Mutations in a minibinder against UPF0150 protein TM_1313

The target is the bacterial UPF0150 protein TM_1313, modelled with this sequence: MKNVRKIFTAIIEYDPEKKQYVGMVPDVPGVHTVGSSLEEVRRNLKEVLELVLEEAGDEINLQEFVALEMIEVET

The starting design is a minibinder of 80 residues: SEAERIVKELVEKIRGAKTELEIAKIQVDFVEKQPESVIRLGVKAVHKEHGSEVMNMLIVFFMAKKRGIDVEAKAPPHLQ

All structures and binding effects described here are model predictions, and experiments might show something different.

The binder lays its fourth helix across the target. Binder I59, V60, F62 and M63 cover a nonpolar patch formed by target V48, L51 and V52, while binder N56 hydrogen-bonds to the backbone of target P29. From the third helix, binder V43, K44 and H47 meet an acidic stretch around target E55 and E59. Binder R67 and K74 form salt bridges with target E47 and E40, respectively. Each variant is made from, and compared with, the best design so far, called the incumbent.

1. I59->Y/H78->E is strongly disfavored by the calculation. Binder I59 rests against target V48, L51 and V52, whereas binder H78 has no lasting contact. The variant cannot be placed reliably on the target. A bulky tyrosine may crowd the patch, although the two mutations are not tested separately.

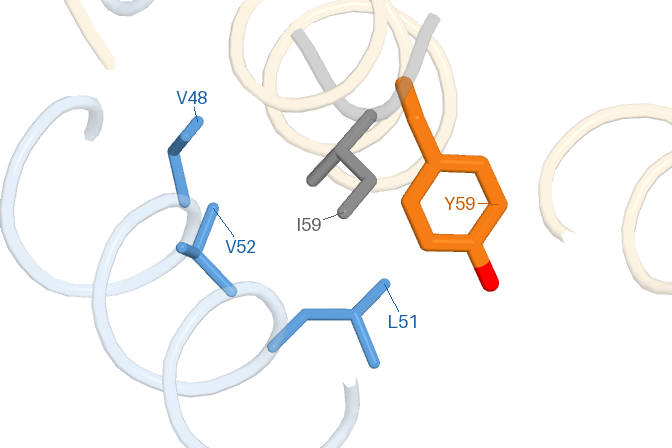
I59->Y laid onto the earlier pose, with the old side chain gray, the new one orange, and target V48, L51 and V52 blue. In every panel, a dashed line is a polar contact in that particular model; the text goes by what most predictions agree on, which may be fewer bonds.

2. N56->D/A75->S comes out far behind in the prediction. Binder N56 bonds to the backbone of target P29 and lies against target G30, V31 and V52, while binder A75 has no regular partner. No dependable pose emerges. Aspartate would bring charge into a close-fitting site and remove the amide hydrogen-bond donor, a plausible cost.

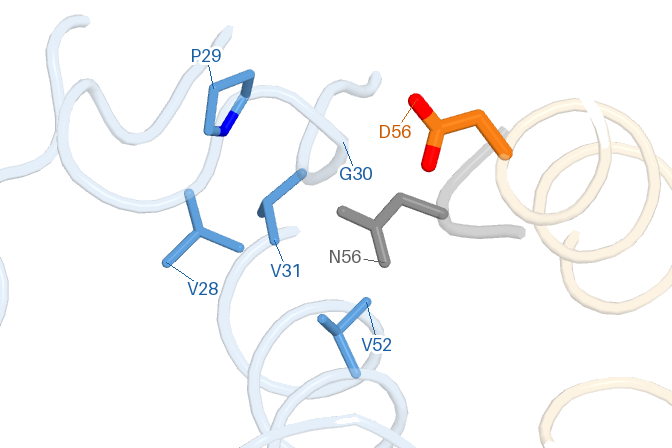
N56->D beside target P29, G30, V31 and V52.

3. H47->R/M57->Q is predicted to bind worse. Arginine trades the histidine's hydrogen bond to target E59 for a salt bridge and loses contact with target A56. Binder position 57 only grazes target G30 in either form. The pose shifts, moving binder M55 from target E55 to A56, so the new charge pair may not repay the altered packing.

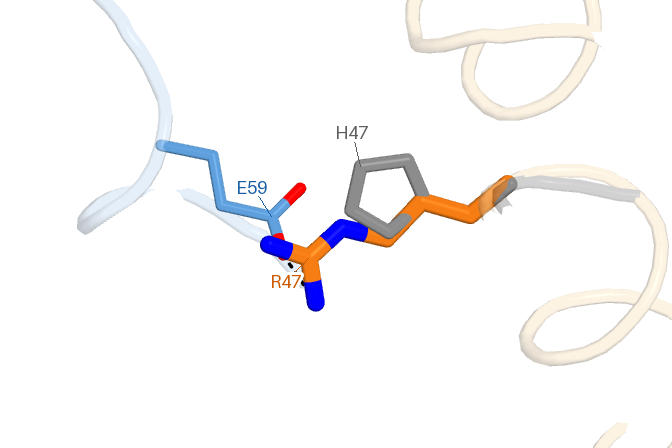
H47->R near target E59, with the old binder laid onto the new pose.

4. V43->Y gives a predicted loss. The binder's valine leans on target E55, and with tyrosine the binding arrangement becomes uncertain. The aromatic ring may be too large for the space between the helices.

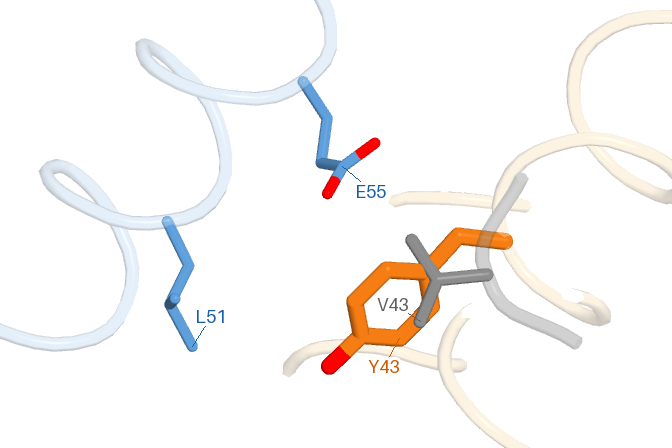
V43->Y with target L51 and E55.

5. With I59->R, the design is predicted to bind far worse. Isoleucine offers hydrocarbon to target V48, L51 and V52, and the arginine variant finds no convincing pose. The likely difficulty is burying a long, charged side chain against residues that cannot compensate its charge.

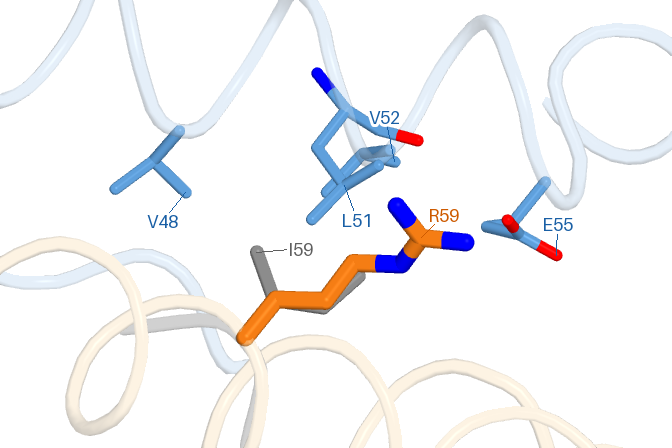
I59->R laid onto the earlier pose, with target V48, L51, V52 and E55.

6. The calculation heavily disfavors M55->F. Binder M55 lies along target E55, and the variant has no trustworthy placement. A flexible methionine can presumably follow this surface where a rigid ring cannot.

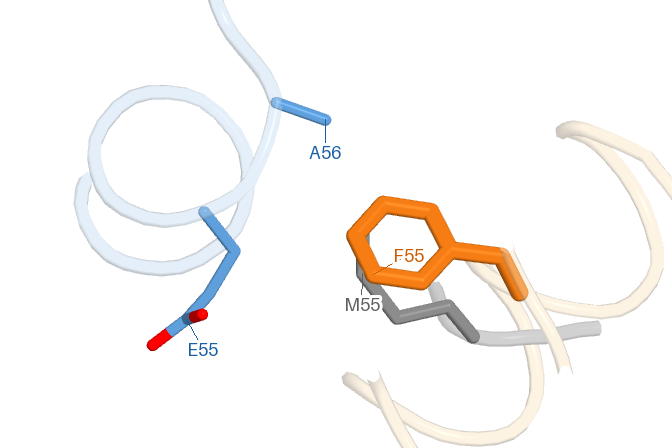
M55->F next to target E55 and A56.

7. N56->A comes out about level in the prediction. Alanine keeps the contact with target G30 but gives up the asparagine's others, including the bond to target P29, while binder M55 now reaches target V52. That hydrogen bond therefore seems dispensable, perhaps because neighboring packing compensates. The mutation is not kept.

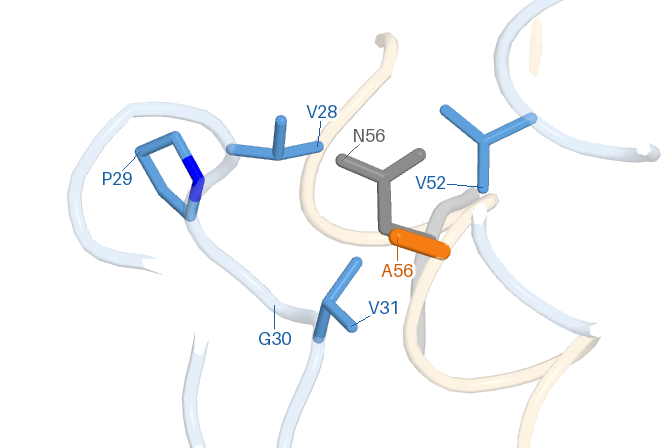
N56->A with target V28, P29, G30, V31 and V52.

8. N56->Y/H78->D brings a large predicted loss. No reliable pose remains to show new contacts. Since binder H78 has no stable partner, the simpler inference is that tyrosine overfills the asparagine's space between target G30 and V52, though the added charge may contribute.

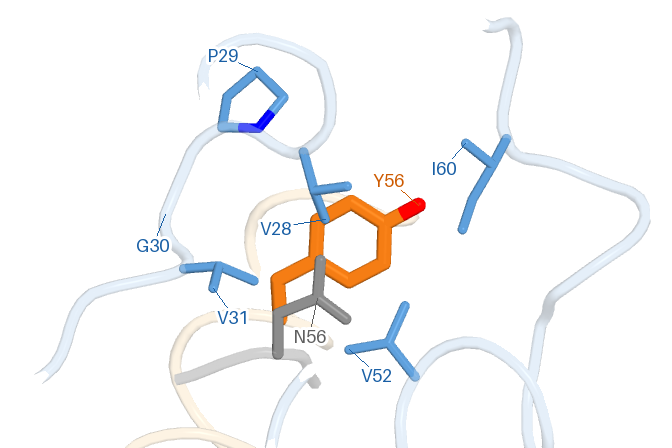
N56->Y among target P29, G30, V31, V52 and I60.

9. E53->Y/M55->Y falls far behind in the prediction. Binder E53 and M55 touch target P29 and E55, respectively, and the double tyrosine variant cannot be positioned with confidence. This echoes the result for a ring at binder position 55 in variant 6, but leaves the effect at 53 unknown.

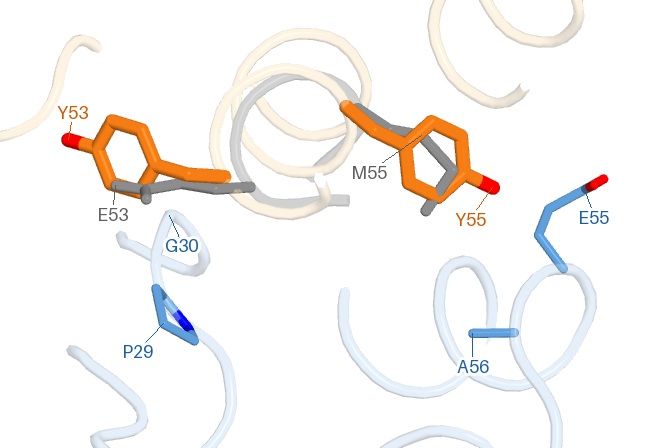
E53->Y/M55->Y with target P29, G30, E55 and A56.

10. S52->L is favored by the calculation. The binder's serine only brushes target E59, whereas leucine reaches target I60. Pairing these aliphatic side chains probably extends the buried nonpolar surface. This variant replaces the starting design as the incumbent.

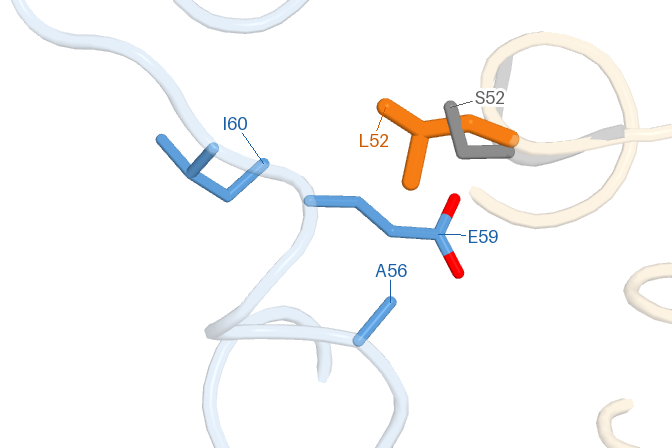
S52->L near target A56, E59 and I60.

11. V60->Y/I69->Q is predicted to bind much worse. Binder V60 fits against target V31, H32 and V48, but tyrosine meets H32 and T33 instead. Binder I59 also loses target V48, and binder R67 parts from target R43. Binder position 69 stays marginal, which suggests that the tyrosine disturbs the central packing.

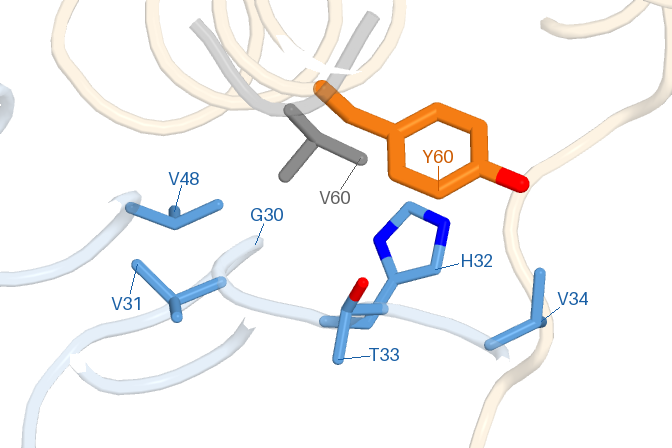
V60->Y with target V31, H32, T33 and V48.

12. E53->M/Q80->E comes out behind in the prediction. Methionine preserves the contact with target P29, but the binder's terminal residue loses its hydrogen bond to target K18. Glutamate forms no lasting salt bridge in its place. The lost bond may matter, although neither mutation is isolated.

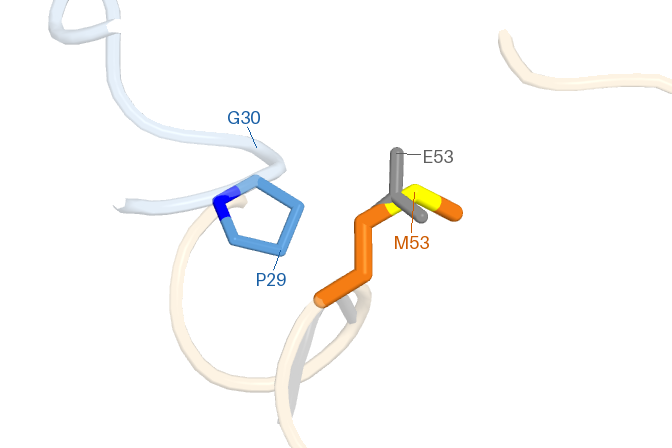
E53->M beside target P29 and G30.

13. For E53->L/N56->V, the predicted loss is large. Both original binder residues touch the target loop at P29, and the variant yields no credible pose. Valine branches close to the backbone and may fit poorly there, but removing binder E53, as in variant 12, could also be costly.

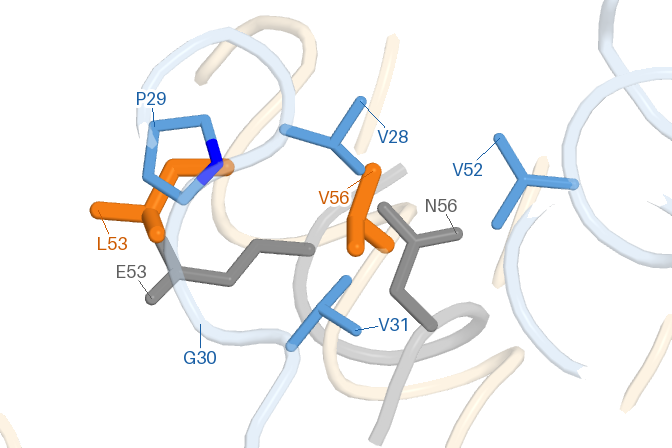
E53->L/N56->V with target P29, G30, V31 and V52.

14. V60->T/F62->L leaves predicted binding essentially unchanged. Threonine, similar in size to valine, stays against target H32 and exchanges packing with target V31 and V48 for hydrogen bonds to the backbone of G30 and H32. Leucine scarcely reaches target L51, which binder R40 now contacts. Binder M57 also gains target G30, and binder E72 pairs with target K18. Gains and losses appear to cancel, and the incumbent stays.

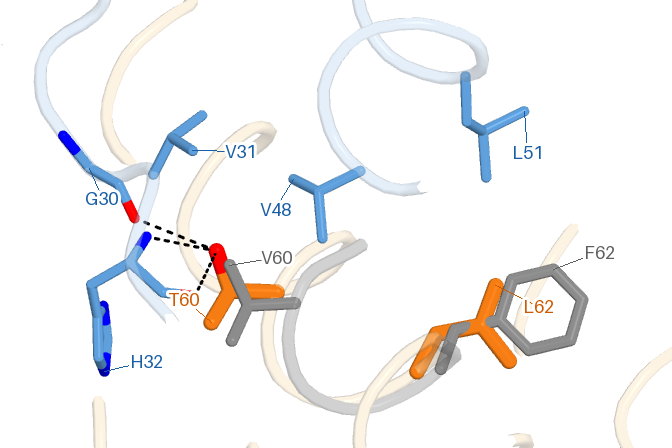
V60->T/F62->L with target G30, V31, H32, V48 and L51.

15. V43->I/I69->Q produces a predicted gain. Isoleucine maintains the valine's contact with target E55. In the binder loop, glutamine turns a glancing approach to target V34, E40 and N44 into a hydrogen bond with E40. An amide plausibly suits this polar edge, though either mutation could supply the gain. Both are carried forward.

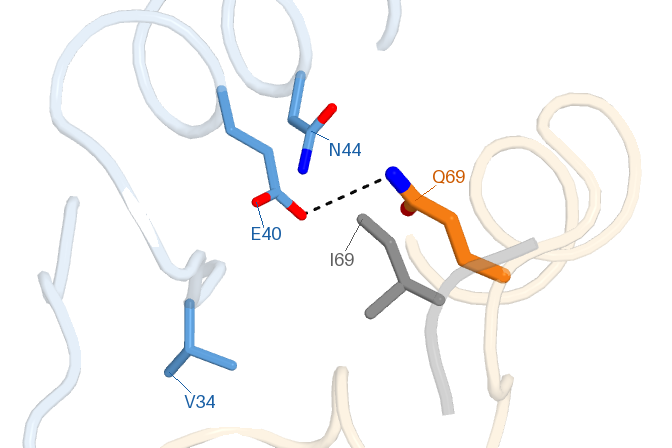
I69->Q near target V34, E40 and N44.

16. N56->G/M63->F is disfavored by the calculation. Phenylalanine meets target E47, V48 and L51 just as methionine does, while glycine loses the bond to target P29 and only skims G30 and V31. Binder M55 gains target V52, but binder L52 leaves target I60. Glycine may loosen the helix, or the ring may change how it sits.

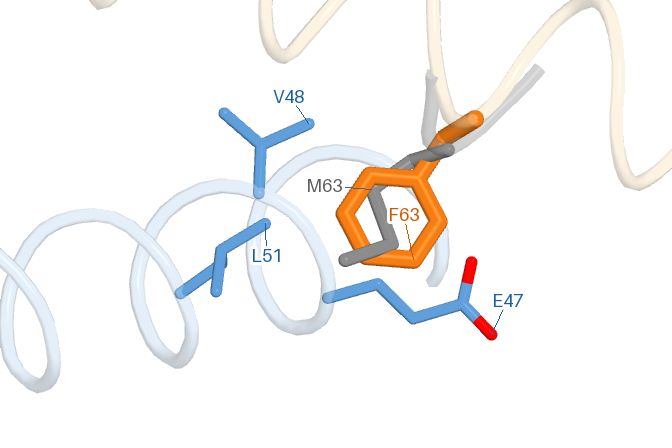
M63->F against target E47, V48 and L51.

17. K74->Q/A75->I comes out ahead in the prediction. Glutamine gives up the lysine's salt bridge to target E40 but keeps the hydrogen bond to the backbone of target V34. It also rests against V34, bonds to target T33 and makes a backbone hydrogen bond with target H32. Binder I75 merely grazes that histidine, and binder P77 loses contact with it. Closer pairing with the target strand is a reasonable explanation, although the mutations are not separated. Both enter the incumbent.

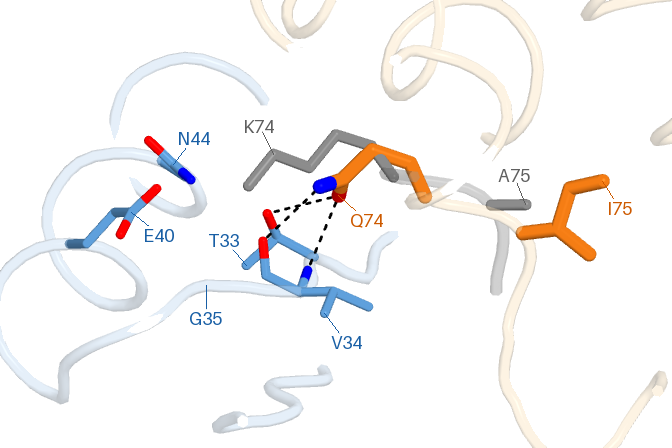
K74->Q/A75->I with target T33, V34, G35, E40 and N44.

18. N56->L/P76->T is predicted to bind far worse. Threonine keeps the proline's contact with target H32. Leucine touches target V28 and V52 but loses the asparagine's hold on P29, G30 and V31. Binder H47, E53 and V60 lose their packing with target E59, P29 and V48, respectively, as though leucine wedges the helix away.

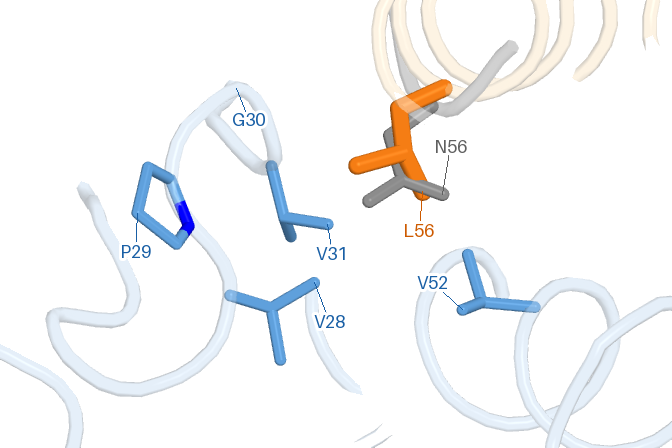
N56->L among target V28, P29, G30, V31 and V52.

19. N56->S roughly ties with the incumbent in the calculation. Like alanine, serine retains only the contact with target G30, and binder M55 picks up target V52. Binder L52 loses target I60. A small side chain again seems tolerated, but the mutation is not adopted.

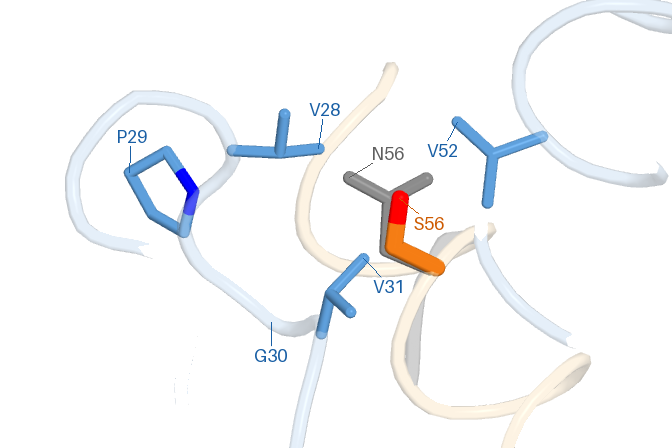
N56->S beside target V28, P29, G30, V31 and V52.

The best design overall is variant 17, which carries V43->I/S52->L/I69->Q/K74->Q/A75->I. It is predicted to bind far better than the starting design, and its interface is modelled with confidence.

Its sequence is: SEAERIVKELVEKIRGAKTELEIAKIQVDFVEKQPESVIRLGIKAVHKEHGLEVMNMLIVFFMAKKRGQDVEAQIPPHLQ

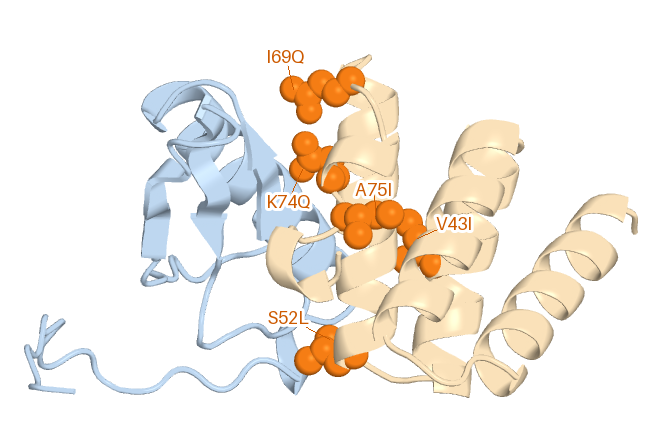
The whole final complex, with the target pale blue, the binder pale orange, and side chains that differ from the start as orange spheres.

Against this target, the predictions favor a closely fitted nonpolar helix face with polar contacts around it. Binder I59, V60, F62 and M63 cover the patch at target V48, L51 and V52, and leucine at binder position 52 extends the cover to target I60. Along the target's acidic stretch, the favored binder has a branched aliphatic residue at 43, lysine at 44, histidine at 47 and flexible methionine at 55. Binder R67 pairs with target E47, while glutamines at binder 69 and 74, each introduced with another mutation, hydrogen-bond to target E40 and the H32 to V34 strand. Binder position 56 accepts asparagine, alanine or serine.

The predictions chiefly disfavor extra bulk or charge where the fit is already close. The clearest cases are aromatic rings at binder 43 and 55 and arginine at 59. Paired mutations also argue, less directly, against tyrosine at binder 59 or 60, against replacing binder E53, and against aspartate, glycine, valine, leucine or tyrosine at binder 56.